Engineer: The target is a DUF4351 domain-containing protein from Cyanophyceae.

Target sequence: MKLSPLFSQRLEEATQSGKQEGRREILENLLVFRFGQLDDQLEVIIEQIMELPKEDLNRLILKLSSLSRDELLARFGGKN

Starting antibody Fv, numbered sequentially along each chain: VH: EVQLVESGGGVVQPGRSLRLSCAASGFTFSKYAMHWVRQAPGRGLEWVAVISYDGGYTHYVDSVKGRFTISRDNSKNTLYLQMNSLRAEDTAVYFCASLPYDGFAYMGYWGQGTLVTVSS VL: DIQMTQSPSSLSASVGDRVTITCRASQSVSNFLNWYQQKPGKAPNLLIFAASKLQSGVPSRFSGSGSGTEFTLTISSLQPEDFAAYYCLQFRRAPSTFGQGTRLEIK

Predicted complex (target, then binder):
């Protein structure tokens, strides 16, 4: 599943600028689109994802829409 | 054109149940979380509940937990709110809302609302 | 829960005035903040999203600013059709919460 034109543009801008803040904003927005708002579990996931190397983070963002909540929790929710 | 149309409101006695529906069109319903928001007469807006795009995650405002159930049927592009054990303070216009397109406009589209009146 | 404190609760102003409405969050909501206008008997309409971005079709006299915990909606030159209630909404963390609203009355 592809990112929308708006999100693809913002990911490219954040990548070109090198700003973690821009990538975090994109991640948060994609999660809010699918889950309606953030919560404590998604905050843990976000913190873990933001610790990934830049290339792994960008790769994950590009495929985020194809991952279920359970898959995200399984990969990144280990600090429960 | 994005449209959200609520139905199922009415006048009921305390302790009874109602089921609200929201018919969605003009966007890919199954991609987005959906919300219920209510407004008591003469009062402000109160967020009520959210359901994730696939129905796998829900959350409720404390005052309705255990009494209300949000659900969706993506094959019918329809959002539901089952309201049990209704109380006078649940009297409100109930709106459904969504972020219906590729943007950051969270709860950018709203239905017209359906009135629920809980009174003896 | 994140509480949104909106001020003023009501205000009266004349056509042509500059009007400012503020919202304060009890903890940071980043830019996950929308402003809505609601006319009597109608559903709310989105004015500003992501704190500062103008929704399509909304007049340019409306603007939003702020980030984190303090946010401002400004109407630069008030028009008669701007008589309405205004609400901020945070959607950074569950449960999403609205400010209590501002009733804007035209003198």
């Amino acid at each position: 599943m592809k990112l929308s034109p708006l999100f693809s543009q913002r990911l490219e801008e954040a990548t070109q600028s090198g700003k973690q803040e821009g990538r975090r904003e994109i991640l948060e927005n994609l999660l809010v689109f699918r889950f309606g708002q953030l919560d404590d579990q998604l905050e843990v996931i976000i913190e873990q994802i933001m610790e990934l190397p830049k290339e792994d983070l960008n790769r994950l963002i590009l495929k985020l829409s194809s991952l279920s909540r359970d898959e995200l929790l399984a990969r990144f929710g280990g600090k429960n | 054109e994005v449209q959200l149309v609520e139905s199922g409101g009415g006048v009921v006695q305390p302790g009874r149940s109602l089921r609200l529906s929201c018919a969605a069109s003009g966007f890919t319903f199954s991609k987005y979380a959906m919300h219920w928001v209510r407004q008591a007469p003469g009062r402000g807006l109160e967020w009520v509940a959210v359901i994730s795009y696939d129905g796998g995650y829900t959350h409720y405002v404390d005052s309705v937990k255990g009494r209300f159930t949000i659900s969706r049927d993506n094959s019918k592009n329809t959002l539901y709110l089952q309201m049990n054990s209704l109380r006078a303070e649940d009297t409100a216009v109930y709106f459904c809302a969504s972020l219906p397109y590729d943007g950051f406009a969270y709860m950018g589209y709203w239905g017209q609302g359906t009135l629920v009146t809980v009174s003896s | 829960d994140i509480q949104m404190t909106q001020s003023p609760s009501s205000l009266s102003a004349s056509v042509g005035d500059r009007v400012t409405i503020t919202c304060r969050a009890s903890q940071s909501v980043s830019n996950f903040l929308n402003w809505y206008q609601q006319k009597p008997g109608k559903a709310p309409n989105l004015l500003i999203f992501a704190a500062s971005k103008l929704q399509s079709g909304v007049p340019s006299r409306f603007s939003g600013s702020g980030s984190g915990t303090e946010f401002t909606l400004t109407i630069s030159s008030l028009q008669p059709e701007d008589f309405a209630a205004y609400y901020c909404l945070q959607f950074r963390r569950a449960p999403s919460t609205f400010g209590q609203g501002t009733r804007l009355e035209i003198k």

Analyst: Every structure and effect on binding here is a computed prediction, plausible perhaps, but not measured.

Engineer: The first trial is heavy-chain Val50→Ile + Ser52→Gln + Tyr57→Val. On the target, Val50 touches Gly36, Ser52 touches Phe35, and Tyr57 hydrogen-bonds to Asp39 while resting against Arg69. Is this favourable for binding?

Analyst: No, it is predicted to be unfavourable, and the starting design remains the running best. The variant has no reliable placement on the target, so its contacts are unknown and no single mutation can be blamed.

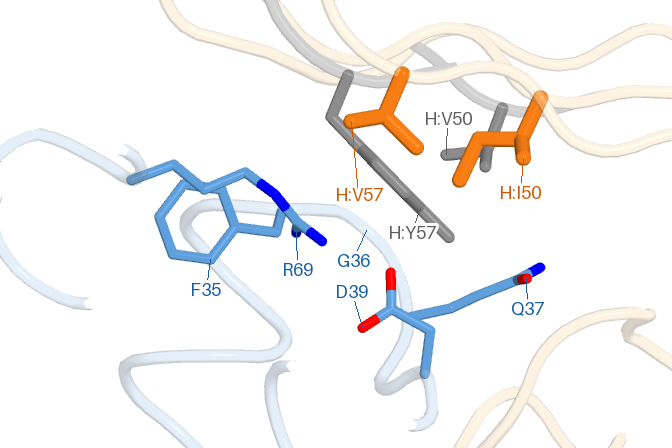
Heavy-chain Val50→Ile + Tyr57→Val near target Phe35, Gly36, Asp39 and Arg69, with old side chains gray, new ones orange and target residues blue. The close-ups each come from a single predicted structure, whose polar contacts are dashed; the discussion ignores those that don't recur across predictions.

Engineer: Next is heavy-chain Tyr57→Phe + Leu99→Asp + Gly103→Tyr. Tyr57 meets target Asp39 and Arg69, Leu99 lies against target Phe33, and Gly103 grazes target Phe7 and Phe33. Does this make a weaker binder?

Analyst: Yes, a far weaker one in the prediction, so it is dropped. No trustworthy complex emerges. Putting a charge beside the target's hydrophobic Phe33 could be costly, but that mutation is not tested alone.

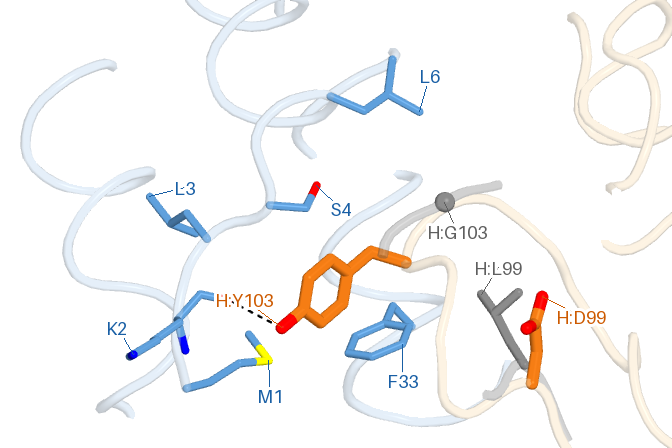
Heavy-chain Leu99→Asp + Gly103→Tyr, with target Met1, Leu3, Leu6 and Phe33.

Engineer: Light-chain Arg92 forms salt bridges with target Glu28 and Glu43, touches Leu38 and sits near Arg24. Light-chain Arg93 pairs with target Asp40 and Glu43. How does Arg92→Ile + Arg93→Asn affect the bound state?

Analyst: The modelled bound state is greatly destabilised, and both arginines stay. The variant's position is uncertain, but neutral side chains cannot form those salt bridges, so this acidic patch probably needs positive partners.

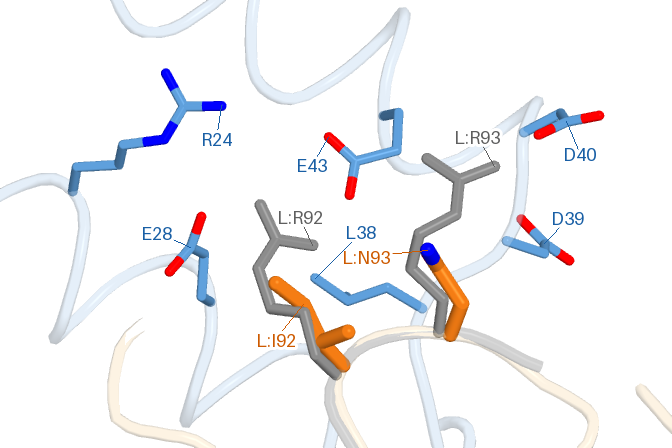
Light-chain Arg92→Ile + Arg93→Asn, laid onto the earlier design's pose, with target Glu28, Asp40 and Glu43.

Engineer: Take heavy-chain Lys31→Glu + light-chain Arg92→Asn + light-chain Ala94→Trp. Lys31 skims target Met1, Phe33 and Arg34, Arg92 has those salt bridges, and Ala94 touches target Gln37 and shares a backbone hydrogen bond with target Leu38. Does this improve binding, or is it a liability?

Analyst: It is a predicted liability, so the starting design stands. There is no dependable pose to inspect. Losing Arg92's charge or crowding the interface with tryptophan might contribute, though the three effects cannot be separated.

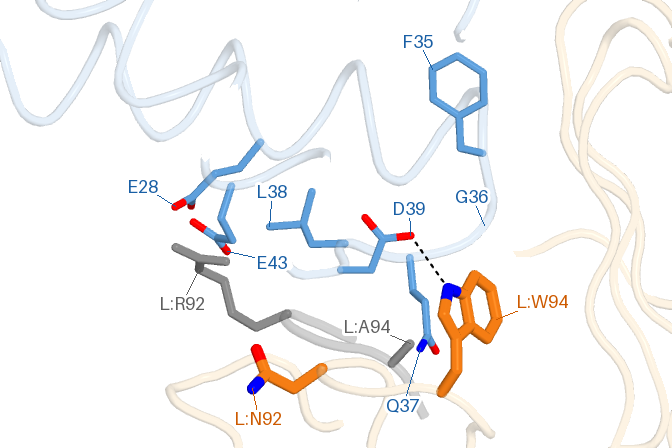
Light-chain Arg92→Asn + Ala94→Trp, with target Glu28, Gln37, Leu38 and Glu43.

Engineer: Light-chain Phe32 rests against target Glu28 and Val32. Briefly: Phe32→Trp and binding?

Analyst: Essentially no predicted effect, and it is not adopted. The larger ring also reaches target Asn29 and Leu38, but light-chain Phe91 loses target Val32 and light-chain Arg92 stops packing against Leu38. The gains and losses may cancel.

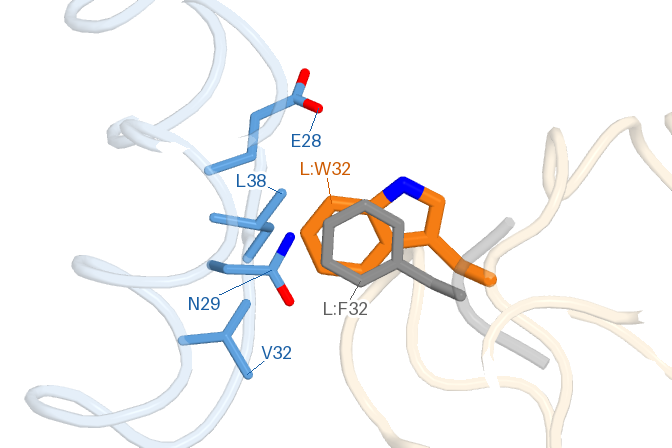
Light-chain Phe32→Trp, with target Glu28, Asn29, Val32 and Leu38.

Engineer: Now heavy-chain Tyr101→Val + light-chain Phe32→His. Tyr101 has no consistent contact, while Phe32 touches target Glu28 and Val32. Weaker or stronger?

Analyst: Stronger, as modelled, and this becomes the running best. Val101 nestles against target Asn29, Val32 and Phe33, and His32 hydrogen-bonds to Asn29. Heavy-chain Asp102 gains a salt bridge with target Arg10, though it also nears the like-charged Glu25, and heavy-chain Ala33 loses its backbone hydrogen bond to target Phe33. A compact hydrophobic residue may fit this helix better than tyrosine, but this trial alone cannot divide the credit.

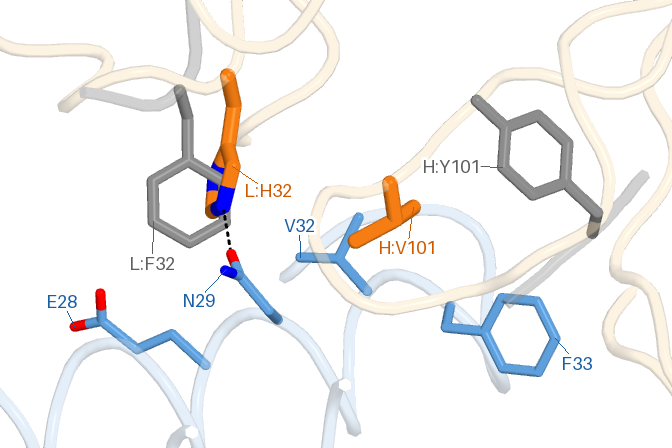
Heavy-chain Tyr101→Val + light-chain Phe32→His, with target Glu28, Asn29, Val32 and Phe33.

Engineer: Heavy-chain Ala33 sits against target Phe35. Is Ala33→Gly a favourable change?

Analyst: No, it is computed to be highly unfavourable, so alanine stays. The complex cannot be modelled with confidence. Glycine removes the methyl group and loosens the backbone, and either could undermine the fit against Phe35.

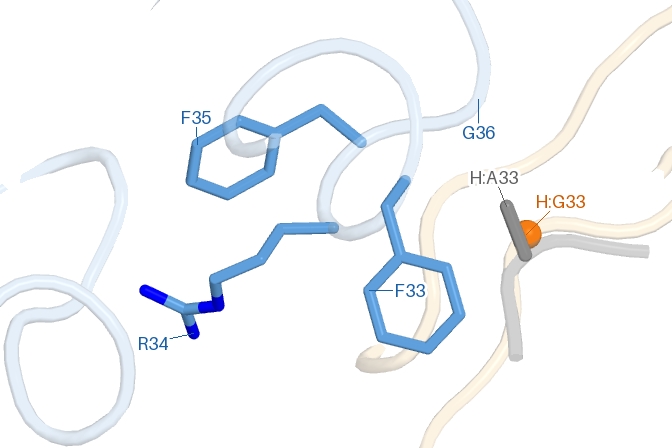
Heavy-chain Ala33→Gly, with target Phe33, Arg34, Phe35 and Gly36.

Engineer: Heavy-chain Ser52 touches target Phe35. Heavy-chain Tyr57 now contacts target Phe35, Asp39 and Arg69, with a hydrogen bond to Asp39. Does Ser52→Met + Tyr57→Lys weaken the binder?

Analyst: Yes, weaker binding is expected, and neither mutation is kept. The antibody shifts on the target. Met52 touches Phe35 and Arg69, while Lys57 loses Asp39 and brings its positive charge close to Arg69. That repulsion and the added bulk at position 52 are both plausible causes.

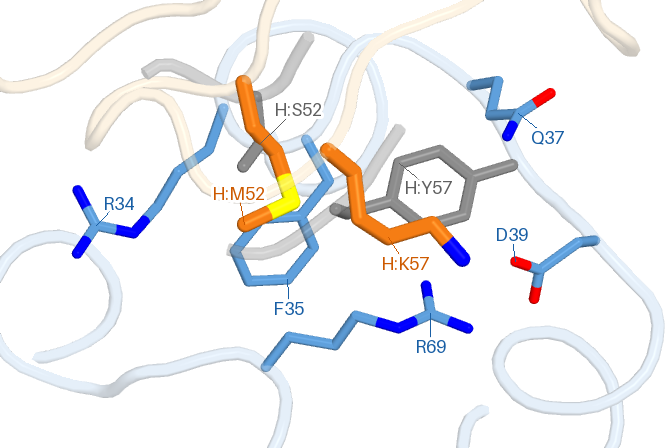
Heavy-chain Ser52→Met + Tyr57→Lys, with target Phe35, Asp39 and Arg69.

Engineer: Heavy-chain Tyr32 leans on target Phe33. What does Tyr32→Gln do to the bound state?

Analyst: It is predicted to stabilise it, giving a new running best. Glutamine still touches Phe33, and neighbouring heavy-chain Ala33 regains its backbone hydrogen bond to that residue, although some contacts with target Phe35 and Gln37 go. The slimmer side chain may let the loop settle against the target's backbone.

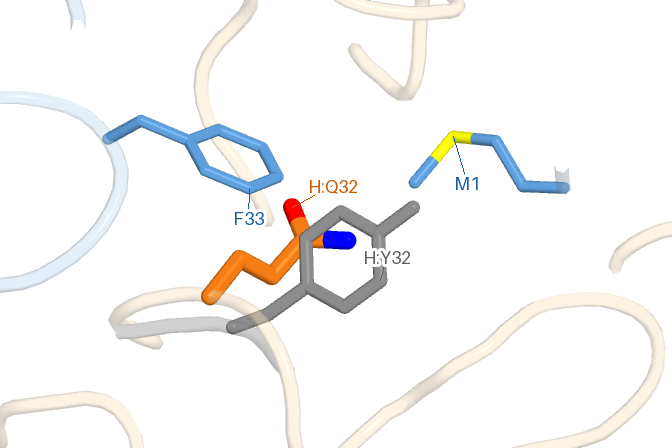
Heavy-chain Tyr32→Gln, with target Met1 and Phe33.

Engineer: Light-chain His32 hydrogen-bonds to target Asn29. Is the reversion His32→Phe an improvement or a liability?

Analyst: Neither; predicted binding is about the same, and histidine stays. Phenylalanine trades the hydrogen bond for packing against target Glu28, Asn29 and Val32. This suggests that heavy-chain Tyr101→Val supplies most of the gain from the earlier pair.

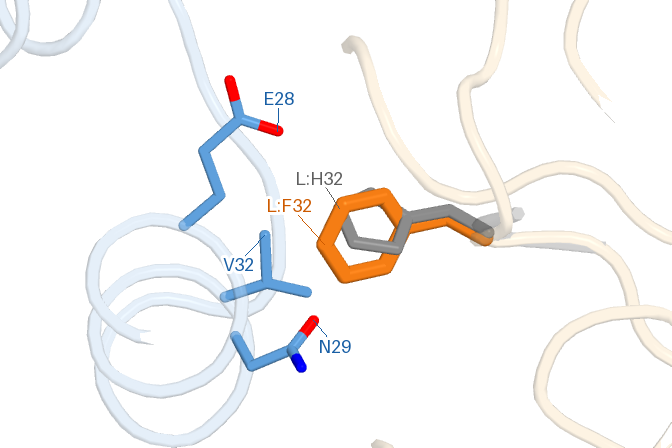
Light-chain His32→Phe, with target Glu28, Asn29 and Val32.

Engineer: Heavy-chain Ala33 has its backbone bond to target Phe33 and touches target Phe35. Briefly: Ala33→Leu and binding?

Analyst: It severely impairs predicted binding and is discarded. Leucine touches both phenylalanines, but the backbone bond disappears, and heavy-chain Gln32, His35 and Ser52 lose contacts. Since glycine also fares badly, the space seems sized for alanine.

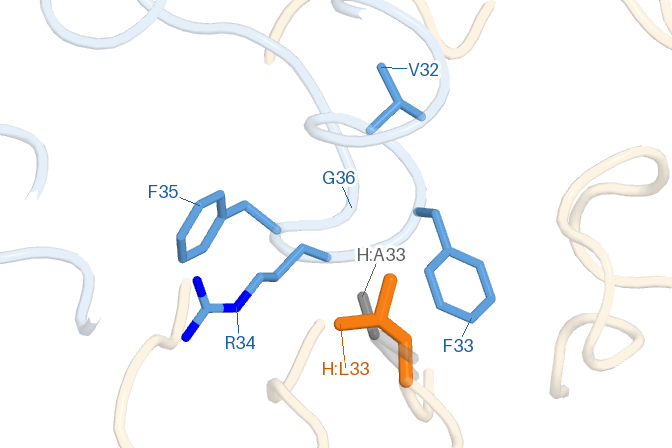
Heavy-chain Ala33→Leu, with target Val32 through Gly36.

Engineer: Consider heavy-chain Phe104→Ile + light-chain Asn31→Asp. Phe104 lies among target Phe7, Leu30 and Phe33, and Asn31 hydrogen-bonds to target Glu25. Weaker or stronger?

Analyst: Weaker, by prediction, so the running best holds. Ile104 merely brushes target Arg10, and Asp31 faces the like-charged Glu25. The heavy-chain Asp102 salt bridge goes too, as does a backbone bond from heavy-chain Gly103 to target Phe7. Lost aromatic packing and charge repulsion may both matter.

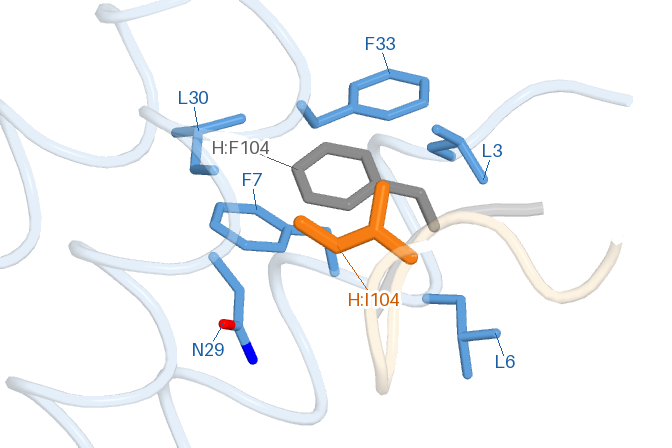
Heavy-chain Phe104→Ile, with target Leu6, Phe7, Leu30 and Phe33.

Engineer: Heavy-chain Ser52 still touches target Phe35. Is Ser52→His favourable?

Analyst: No, it is modelled as strongly unfavourable, and serine is retained. Histidine hydrogen-bonds to the Phe35 backbone and contacts target Phe35 and Arg69. Elsewhere, heavy-chain Gly103 loses its bond to target Phe7, and heavy-chain Phe104 loses target Leu30. The local contacts do not explain the drop; perhaps the added bulk disturbs how the antibody sits.

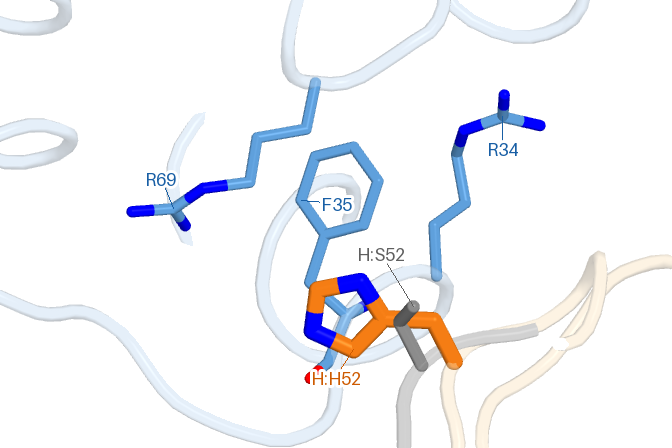
Heavy-chain Ser52→His, with target Arg34, Phe35 and Arg69.

Engineer: At that same contact with target Phe35, does heavy-chain Ser52→Phe make a weaker binder?

Analyst: Yes, much weaker in the prediction, leaving the running best unchanged. No convincing pose is available. Glutamine, methionine, histidine and phenylalanine are all larger than serine and all appear in poorer variants, which suggests limited room.

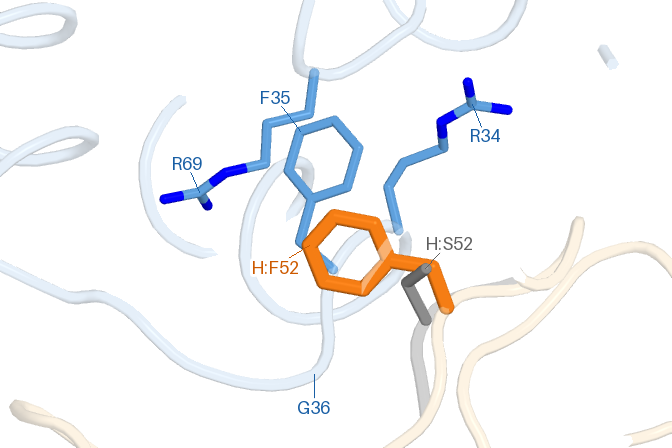
Heavy-chain Ser52→Phe, with target Arg34, Phe35, Gly36 and Arg69.

Engineer: Next is heavy-chain Tyr57→Met + heavy-chain Gly103→Ile + light-chain Ser96→Leu. Tyr57 hydrogen-bonds to target Asp39 and touches Arg69, Gly103 has its backbone bond to target Phe7, and Ser96 hydrogen-bonds to target Gln37. How does the bound state respond?

Analyst: The computed bound state is stabilised, and all three mutations are kept. Met57 lies against target Phe35, Leu42 and Arg69, and Ile103 against target Phe7, Asn29 and Leu30, while Leu96 only grazes target Gly36 and Gln37. Heavy-chain Phe104 loses Phe7, but heavy-chain His59 gains hydrogen bonds to target Gln37 and Asp39. Hydrophobic packing and these replacement bonds probably outweigh the losses, though no mutation can be credited individually.

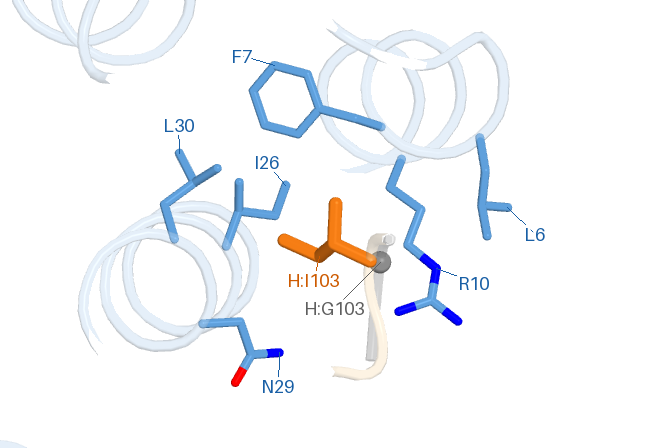
Heavy-chain Gly103→Ile, with target Phe7, Ile26, Asn29 and Leu30.

Engineer: Which design is best overall?

Analyst: That one, carrying heavy-chain Tyr32→Gln + Tyr57→Met + Tyr101→Val + Gly103→Ile and light-chain Phe32→His + Ser96→Leu. It is predicted to bind far better than the starting design, with moderate confidence in its interface.

Final sequence: VH: EVQLVESGGGVVQPGRSLRLSCAASGFTFSKQAMHWVRQAPGRGLEWVAVISYDGGMTHYVDSVKGRFTISRDNSKNTLYLQMNSLRAEDTAVYFCASLPVDIFAYMGYWGQGTLVTVSS VL: DIQMTQSPSSLSASVGDRVTITCRASQSVSNHLNWYQQKPGKAPNLLIFAASKLQSGVPSRFSGSGSGTEFTLTISSLQPEDFAAYYCLQFRRAPLTFGQGTRLEIK

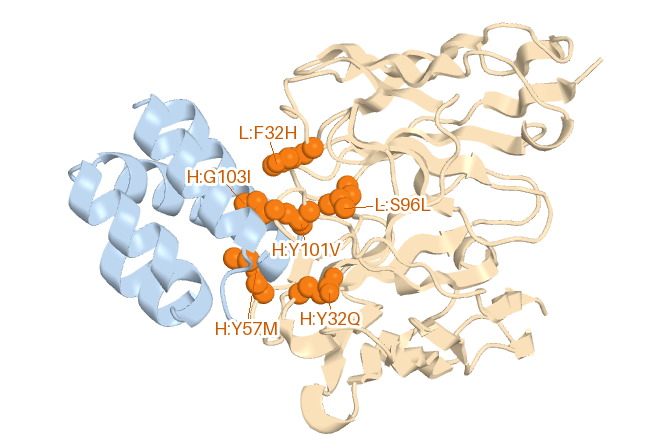
The final complex, with the target pale blue, the binder pale orange and side chains that differ from the start as orange spheres.

Engineer: What does this target want from a binder?

Analyst: The predictions favour hydrophobic cover for target Phe7, Leu30 and Phe33, provided by heavy-chain Val101, Ile103 and aromatic Phe104. Beside target Phe35 they favour small residues, heavy-chain Ala33 and Ser52, with Gln32 apparently helping Ala33 make its backbone bond. Flexible, uncharged heavy-chain Met57 seems to suit the surface near target Leu42 and Arg69. Target Glu28, Asp40 and Glu43 appear to want positive partners, supplied by light-chain Arg92 and Arg93, while light-chain position 32 tolerates several ring types.

The predictions argue most clearly against glycine or leucine at heavy-chain 33, bulky rings at heavy-chain 52, and removing both light-chain arginines. With less certainty, because other mutations accompany them, they also disfavour a charge beside target Phe33, a positive residue near target Arg69 and a negative one facing target Glu25.